# Designing an antibody Fv against a cystatin-A2-like protein

The target is a cystatin-A2-like protein from Comatulida.

Target sequence: MAADIQTAEASMMMCTLTNTQESNNEIQSMMNEVRCKAEQAVGRSFTHYEATQFATQLVNGVNYFVKVRTEENNYIHMKIHKVFGGDVTFTCLVDNKAKSDEILYF

Starting Fv, numbered sequentially along each chain: VH: QVQLKESGPGLVAPSQSLSITCTVSGFSLTSYIVHWVRQPPGKGLEWLGVIFGNGYPLYNSALMSRVSISKDNSKSQVFLKMKSLQTDDTAMYYCAREYSDDDGVALGMDYWGQGTSVTVSS VL: QAVVTQESALTTSPGETVTLTCRSSTGAVGGRYYANWVQEKPDHLFTGLIGGTSTRLPGVPARFSGSLIGDKAALTITGAQTEDEAIYFCALVQGPYYVFGGGTKLTVL

Here is the predicted structure of the unmutated complex.
């Protein structure tokens, strides 16, 4: 029940994400602001921290869904919120992603 | 219960400025995005810009030198100002709320005001 | 800047299924944009129908649905009713930025 509802909502919400885009210096700079919160959330320090791809979603501001390489062979998908004219905040993440895992709504 | 209502000057002389007020009820301007849209007579819709919950505005790039959007959260009012009006600025002017789902995702303009008519004529 | 193209007019009958389309001059819908649909009834009564290409907004009758057909957005009315006679605008949306089409006048006879 809960898993089915969550999966259906996730599929519907994918229509509101942009296509996946390659990262850039602006994305990396934004992700650097929330690195400590991400490490706290997973309970470990990252050996790498490279944003590789992202997608966006309009809210009251912008949500960024960012694929981040944290180890030689491990990725996380991070969700952050950028307020226009304001701060970046950490929302949540999904750990233990592969390089080939597509960015999906979460 | 959600309502938006525009109030404007009706008639404006060319080269003058326009000020329109959108008064909202049934929702908080800090939680919702509000757009401005116009419709010239016999034509389609033109998006003018938007204001976010924190008061940050974004504009149609073709008009951004002439358009200013602001709000007063405590009065539940959103303001549109346009300068240097010409006769082709004659239109119905609308404010519209962006629907936000339970996750905060913006999914289009659900509620619109009734519009206010602005005629630019000498 | 993108040009958004819609049929200028369509005619249907009560109970029929009708599909309105929306296309961009600059690329496929569903890539970097999604489509929103808005209904205009007399006198200047605007109501949002569909957001995010396929999500029906609250209170919108189930006969309205949004989809992609090829590289276009589509609004389908399954079992059209006489009160559906209206002008339907499509908007292509990227972030907060909207570009509206010219609108489709739907006549239900």
């Amino acid at each position: 029940m809960a898993a089915d509802i969550q999966t259906a909502e996730a599929s519907m919400m994918m229509c509101t994400l942009t296509n996946t885009q390659e990262s850039n210096n602006e994305i990396q700079s934004m992700m650097n602001e929330v690195r400590c919160k991400a490490e706290q959330a997973v309970g470990r320090s990252f050996t790498h921290y490279e944003a590789t791809q992202f997608a966006t979603q309009l809210v009251n501001g912008v949500n960024y869904f960012v694929k981040v390489r944290t180890e030689e062979n491990n990725y996380i998908h991070m969700k952050i919120h950028k307020v226009f004219g304001g701060d970046v905040t950490f929302t949540c993440l999904v750990d233990n992603k592969a390089k080939s895992d597509e960015i999906l709504y979460f | 219960q959600v309502q938006l209502k525009e109030s404007g000057p009706g008639l404006v002389a060319p080269s003058q400025s326009l000020s329109i007020t959108c008064t909202v009820s049934g929702f908080s301007l800090t939680s919702y995005i509000v757009h401005w849209v116009r419709q010239p007579p016999g034509k389609g819709l033109e998006w003018l810009g938007v204001i976010f919950g924190n008061g940050y505005p974004l504009y149609n790039s073709a008009l951004m030198s002439r358009v200013s959007i602001s709000k007063d959260n405590s009065k539940s009012q959103v303001f549109l100002k346009m300068k240097s009006l010409q006769t082709d600025d004659t239109a119905m002017y609308y404010c519209a709320r962006e629907y936000s789902d339970d996750d905060g995702v913006a999914l289009g303009m659900d509620y619109w005001g009734q519009g206010t008519s602005v005629t630019v004529s000498s | 800047q993108a040009v958004v193209t819609q049929e200028s007019a369509l005619t249907t009958s009560p109970g029929e299924t009708v599909t309105l389309t929306c296309r961009s001059s600059t690329g496929a819908v569903g890539g970097r944009y999604y489509a929103n649909w808005v209904q205009e009834k007399p006198d200047h009564l605007f109501t949002g129908l569909i957001g995010g290409t396929s999500t029906r907004l609250p209170g919108v009758p189930a006969r309205f649905s949004g989809s992609l057909i090829g590289d276009k957005a589509a609004l389908t009315i399954t079992g059209a009713q006489t009160e559906d006679e209206a002008i339907y605008f499509c908007a292509l949306v990227q972030g907060p930025y909207y570009v509206f089409g010219g609108g489709t006048k739907l006549t239900v006879l």

All structures and binding outcomes here are computed predictions, not laboratory measurements.

## Variant 1

The starting Fv, our first template, receives VH Asn54Arg, VH Asp101Ala and VL Gly30Asp. VH Asn54 rests against target Val83 and hydrogen-bonds to the target's Phe84 backbone, while VH Asp101 and VL Gly30 graze target Met13 and Asn19, respectively.

Under these changes, predicted affinity goes down. No reliable binding arrangement emerges, so the cause is uncertain, though losing the asparagine's hydrogen bond may contribute.

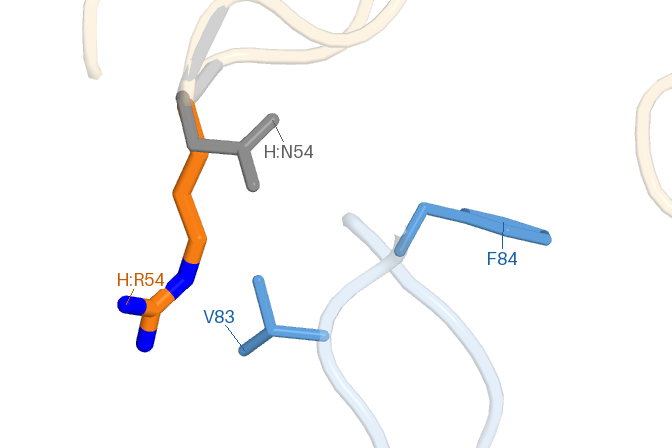
VH Asn54Arg, overlaid on the template's pose near target Val83 and Phe84, with the old side chain gray, the new orange and target residues blue. Throughout, dashed lines are the polar contacts of just the one model drawn; a bond that most other predictions lack is treated as absent in the text.

## Variant 2

The changes are VL Gly30Ala and Tyr34Lys. The glycine grazes target Asn19, and the tyrosine lies against target Thr16.

With this pair, the binder is predicted to bind about as tightly, and the template stays. VL Lys34 hydrogen-bonds to the backbone of target Cys15 and Leu17, and VH Asp103 gains contact with target Met13. New hydrogen bonds do not guarantee a net gain.

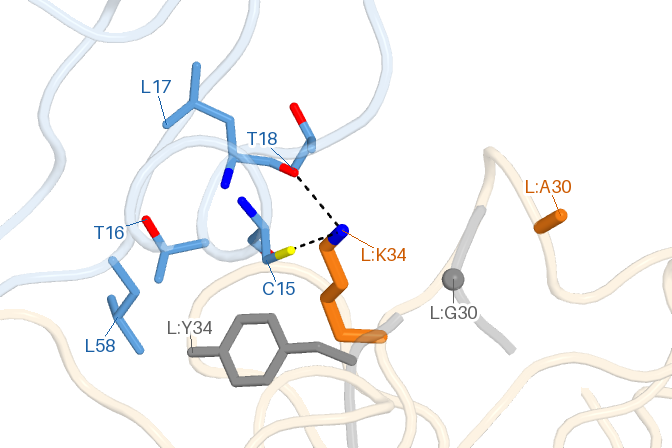
VL Tyr34Lys and Gly30Ala, with target Cys15 through Thr18.

## Variant 3

VL Tyr34Lys now accompanies VL Arg32Ala. The tyrosine contacts target Thr16, and the arginine brushes target Asn19.

All told, this variant is predicted to bind more strongly, and it becomes the template. The contacts gained in variant 2 recur, and VL Ala32 grazes target Thr18 and Asn19. Since both variants carry the lysine, the difference probably comes from removing the arginine or keeping VL Gly30.

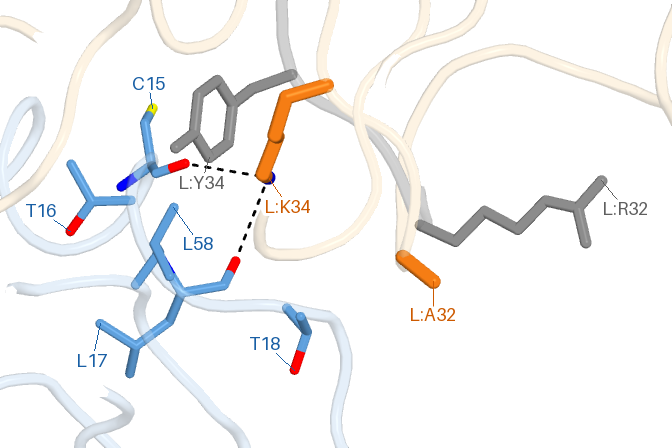
VL Tyr34Lys and Arg32Ala, with target Cys15 through Thr18.

## Variant 4

This variant combines VH Ser31Ala, Phe52Tyr and Tyr56Glu. The serine brushes target Asn60. In CDR-H2, the phenylalanine contacts target Leu58, Asn60, Gly61 and Phe84, and the tyrosine covers target Phe84 and Gly85.

Under these changes, computed affinity falls sharply, and the complex cannot be modelled reliably. A hydroxyl and a negative charge may be costly to bury around target Phe84.

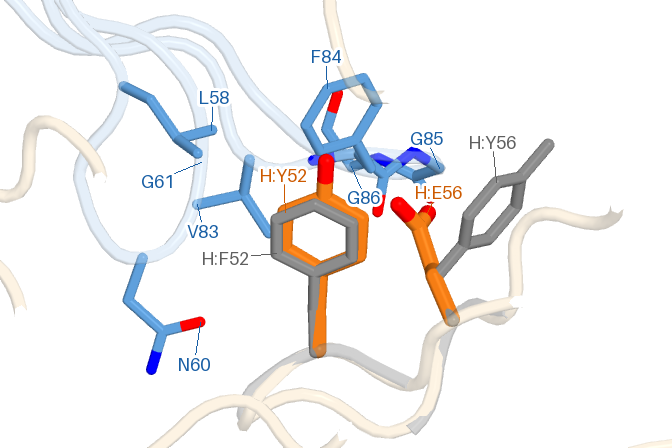
VH Phe52Tyr and Tyr56Glu, overlaid on the template's pose near target Leu58, Asn60 and Phe84.

## Variant 5

VH Phe52Tyr joins VH Val105Asn and Ala106Arg. The phenylalanine spans target Leu58, Asn60, Gly61 and Phe84. In CDR-H3, the valine meets target Thr16 and Gln57, while the alanine rests on target Leu58 and shares a backbone hydrogen bond with it.

With these changes, the binder is expected to bind less tightly. Its placement is uncertain, but all three changes add polarity at packing positions, a plausible cost.

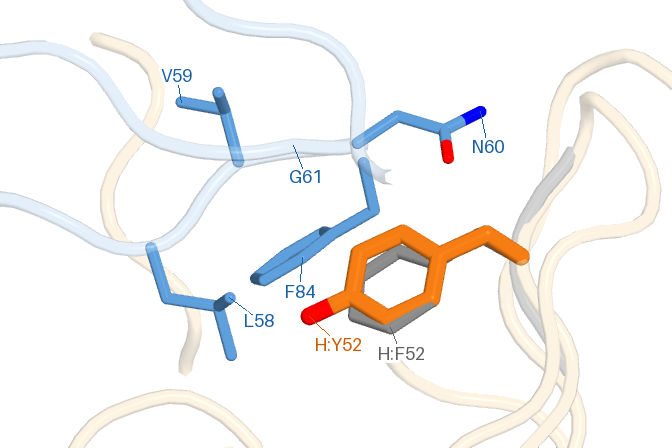
VH Phe52Tyr, overlaid on the template's pose near target Leu58, Asn60 and Phe84.

## Variant 6

The changes are VH Phe52Trp, Gly53Ser and Ala106Leu. The phenylalanine and alanine make the contacts just described, and the glycine's backbone hydrogen-bonds to target Asn60.

All told, this variant is predicted to bind more strongly, and it becomes the template. VH Trp52 contacts target Asn60 and Phe84, and VH Ser53 hydrogen-bonds to that asparagine. VH Leu106 keeps the alanine's interactions and also reaches target Val59. Meanwhile, VH Thr30 and Ile33 lose their hold on target Asn60, and VL Pro96 shifts from target Leu58 to Phe84. Larger hydrophobic side chains may fit this surface better, though no single change can be credited.

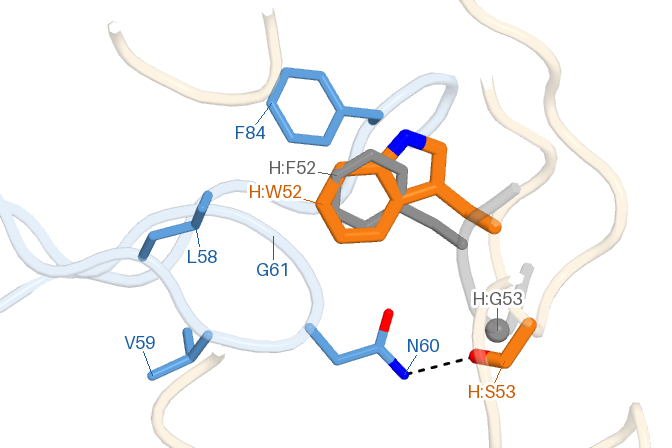
VH Phe52Trp and Gly53Ser near target Asn60 and Phe84.

## Variant 7

VL receives Gly30Ala, Gly95Tyr, Pro96Gly and Tyr97Arg. In this template, the VL Gly30 backbone hydrogen-bonds to target Asn19. In CDR-L3, Gly95 grazes target Leu58, Pro96 meets target Phe84, and Tyr97 has no lasting contact.

Under these changes, predicted affinity goes up, and all four carry forward. VL Tyr95 lies against target Val62 and Tyr64, while VL Gly96 only brushes target Leu58. VL Ala30 keeps the backbone bond, and VL Arg97 stays unengaged. The new aromatic packing is a plausible cause, perhaps helped by the flexible neighbouring glycine.

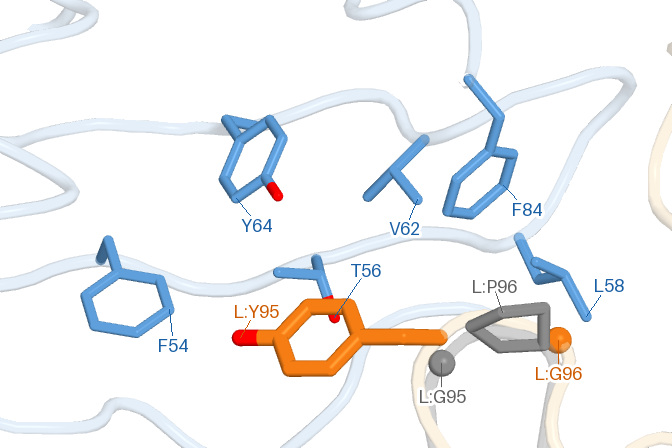
VL Gly95Tyr and Pro96Gly near target Leu58, Val62 and Tyr64.

## Variant 8

VH Leu106Pro accompanies VL Ala32Leu. The old leucine contacts target Leu58 and Val59 and bonds to the former's backbone. The alanine grazes target Thr18 and Gln21.

With this pair, the binder is predicted to bind far less tightly, and its position is unresolved. Proline lacks an amide hydrogen and restricts the backbone, so it may disrupt the pairing with target Leu58.

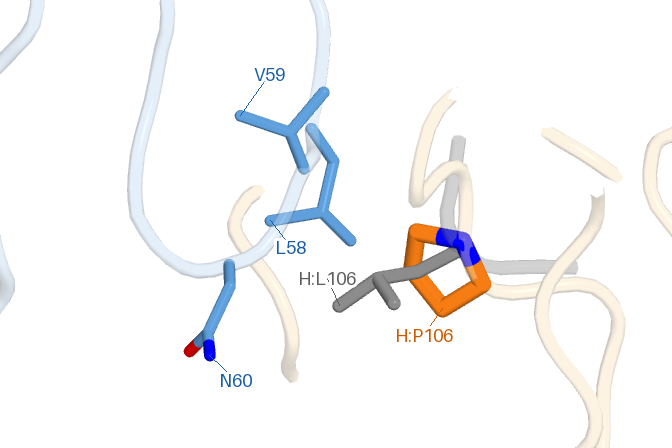
VH Leu106Pro near target Leu58, Val59 and Asn60.

## Variant 9

VH Leu106Lys joins VL Gly31Tyr, Gly52Tyr and Tyr95Gln. The leucine covers target Leu58 and Val59, and VL Tyr95 covers target Val62 and Tyr64. VL Gly31 shares a backbone hydrogen bond with target Asn19, while VL Gly52 has no lasting contact.

All told, this variant is expected to bind much more weakly. No dependable complex emerges, but exchanging two packing residues for charged or polar ones is a likely liability.

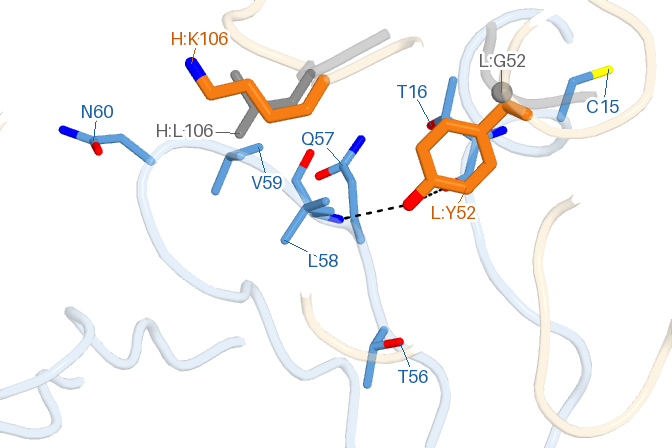
VH Leu106Lys and VL Gly52Tyr, with target Thr16, Leu58 and Val59.

## Variant 10

VH Asn54Arg now accompanies VL Ala32Phe. The asparagine hydrogen-bonds to the target's Phe84 backbone, and the alanine brushes target Thr18 and Gln21.

Under this pair, computed affinity drops steeply. VH Arg54 rests on target Val83 without that bond, VL Phe32 finds no stable contact, and VL Gly31 loses its bond to target Asn19. Together with variant 1, this suggests that the short amide fits better than arginine, although neither variant isolates the change.

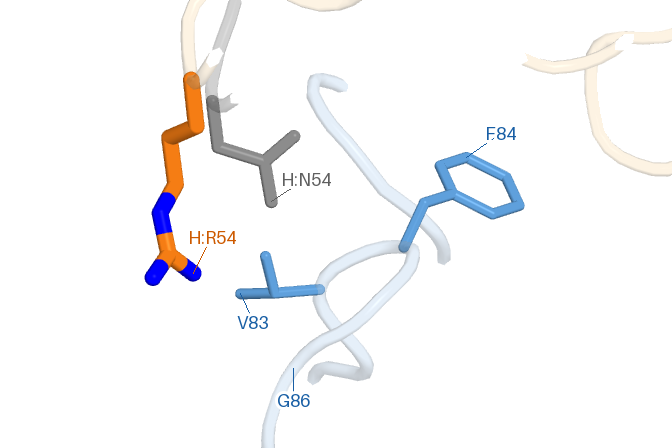
VH Asn54Arg near target Val83 and Phe84.

## Variant 11

VH Ile33Val and VL Ala32Gly shorten two side chains. The isoleucine grazes target Asn60, and the alanine grazes target Thr18 and Gln21.

With these changes, the binder is predicted to bind about as tightly, so the template stays. The light contacts persist, but VH Trp52 stops packing against target Asn60, and VL Ala30 and Gly31 lose their bonds to target Asn19. Those interactions may therefore contribute little.

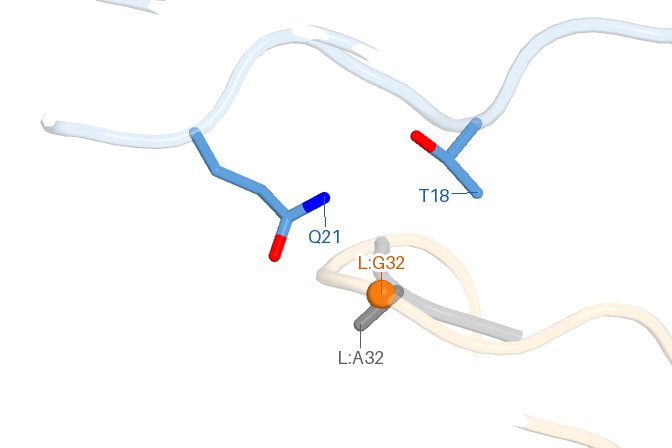
VL Ala32Gly near target Thr18 and Gln21.

## Variant 12

The changes are VH Tyr32Asn in CDR-H1 and VL Thr55Ile in CDR-L2. Neither old residue consistently touches the target.

All told, this variant is predicted to bind more strongly, and it becomes the template. VL Ile55 just reaches target Thr16, VH Asn32 stays unengaged, and VH Trp52 loses its packing against target Asn60. These contacts do not explain the gain.

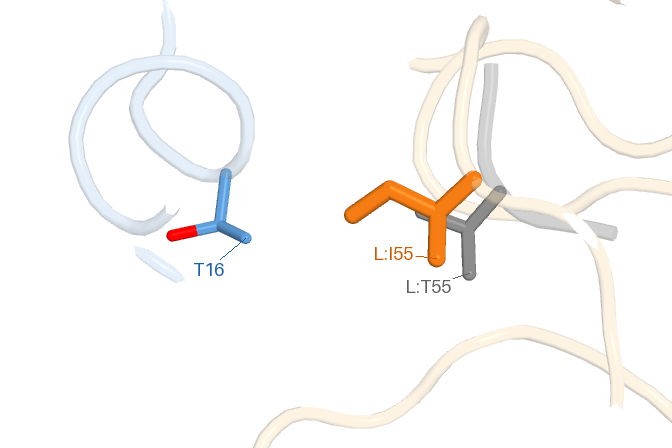
VL Thr55Ile near target Thr16.

## Variant 13

This variant combines VH Tyr56Thr, VH Gly104Leu and VL Ala30Tyr. The old tyrosine covers target Phe84 and Gly85, the glycine skims target Leu58 through Asn60, and the alanine's backbone bonds to target Asn19.

Under these changes, predicted affinity falls sharply. VH Thr56 still contacts target Phe84 and adds a hydrogen bond to its backbone, but loses target Gly85. VH Leu104 gains no packing, and VL Tyr30 merely brushes target Asn19. The new bond may be a poor substitute for a broad aromatic ring.

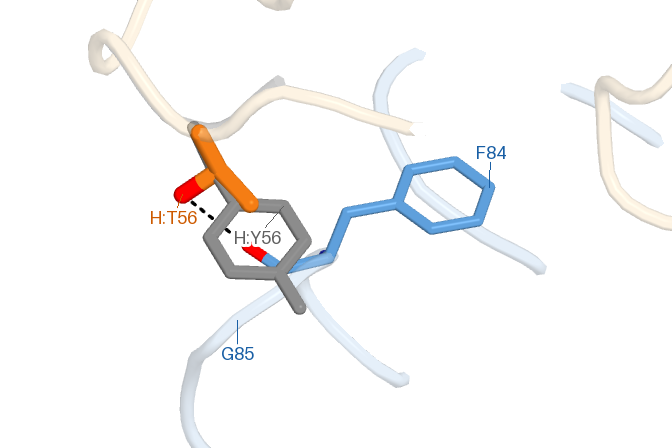
VH Tyr56Thr near target Phe84 and Gly85.

## Variant 14

VH Trp52Phe joins VL Ala30Gly, Tyr95Leu and Gly96Phe. The tryptophan meets target Phe84, and the alanine's backbone bonds to target Asn19. The tyrosine covers target Val62 and Tyr64, and VL Gly96 grazes target Leu58 and Phe84.

With these changes, the binder is expected to bind far less tightly. VH Phe52 and VL Gly30 preserve their positions' contacts. VL Leu95 meets target Thr56 and Val62 but misses Tyr64, VL Phe96 presses against target Leu58 and Phe84, and VH Val105 loses target Gln57. Moving the bulk along CDR-L3 may disturb the overall fit.

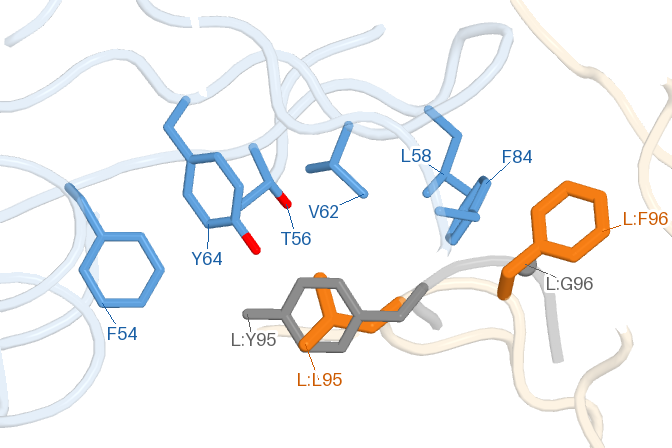
VL Tyr95Leu and Gly96Phe near target Leu58, Val62, Tyr64 and Phe84.

## Variant 15

VH Tyr56Leu and Val105Arg accompany VL Gly31Lys and Ala32Pro. The tyrosine covers target Phe84 and Gly85, and the valine meets target Thr16 and Gln57. The glycine bonds to the target's Asn19 backbone, and the alanine grazes target Thr18 and Gln21.

All told, this variant is predicted to bind much more weakly, with no trustworthy placement. Lost aromatic packing, a bulky charge in CDR-H3 or a distorted CDR-L1 could each contribute.

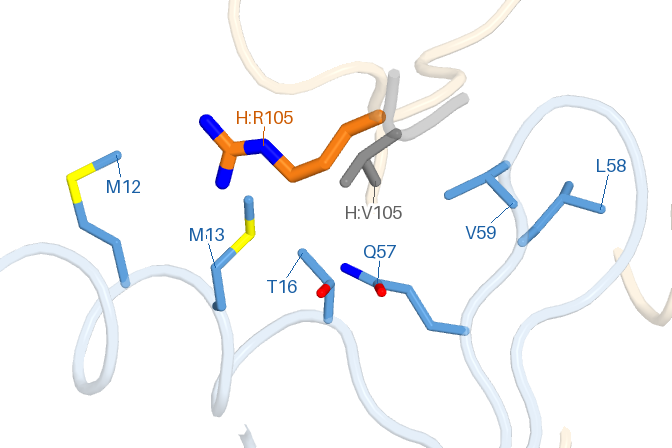
VH Val105Arg near target Met13, Thr16 and Gln57.

## What the predictions favor

Variant 12 is the best design, with far stronger predicted binding than the start. It carries the changes from variants 3, 6, 7 and 12.

Final sequence: VH: QVQLKESGPGLVAPSQSLSITCTVSGFSLTSNIVHWVRQPPGKGLEWLGVIWSNGYPLYNSALMSRVSISKDNSKSQVFLKMKSLQTDDTAMYYCAREYSDDDGVLLGMDYWGQGTSVTVSS VL: QAVVTQESALTTSPGETVTLTCRSSTGAVAGAYKANWVQEKPDHLFTGLIGGTSIRLPGVPARFSGSLIGDKAALTITGAQTEDEAIYFCALVQYGRYVFGGGTKLTVL

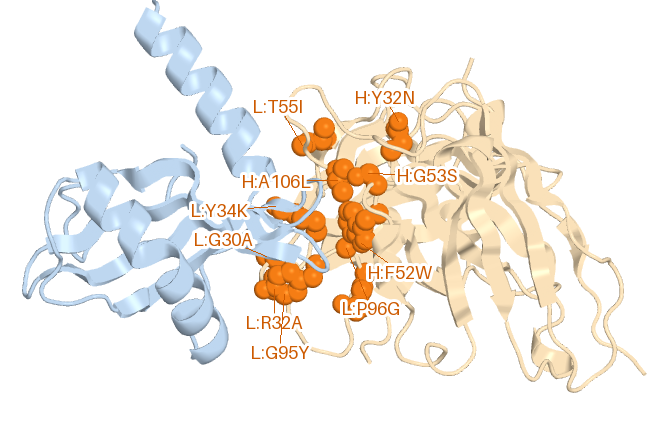
The final complex, with the target pale blue, the binder pale orange and side chains that differ from the start as orange spheres.

Because the changes come in groups, preferences at single positions are inferences. Around target Phe84, the predictions favor aromatic VH Trp52 and Tyr56, supported by VH Leu58. Short polar side chains sit alongside: VH Ser53 bonds to target Asn60, and VH Asn54 to the target's Phe84 backbone.

In CDR-H3, they favor hydrophobic Val105 against target Thr16 and Gln57, and Leu106 against target Leu58 and Val59 with its backbone bond intact. VH Asp103 adds contact with target Met13. In VL, they favor aromatic Tyr95 over target Val62 and Tyr64, small residues at 32 and 96, and Lys34 reaching the backbone of target Cys15 and Leu17.

They disfavor combinations that put proline or positive charge at VH 106, polar or charged residues at VH 105, arginine at VH 54 or tyrosine at VH 52, and those that remove the ring at VH 56 or VL 95.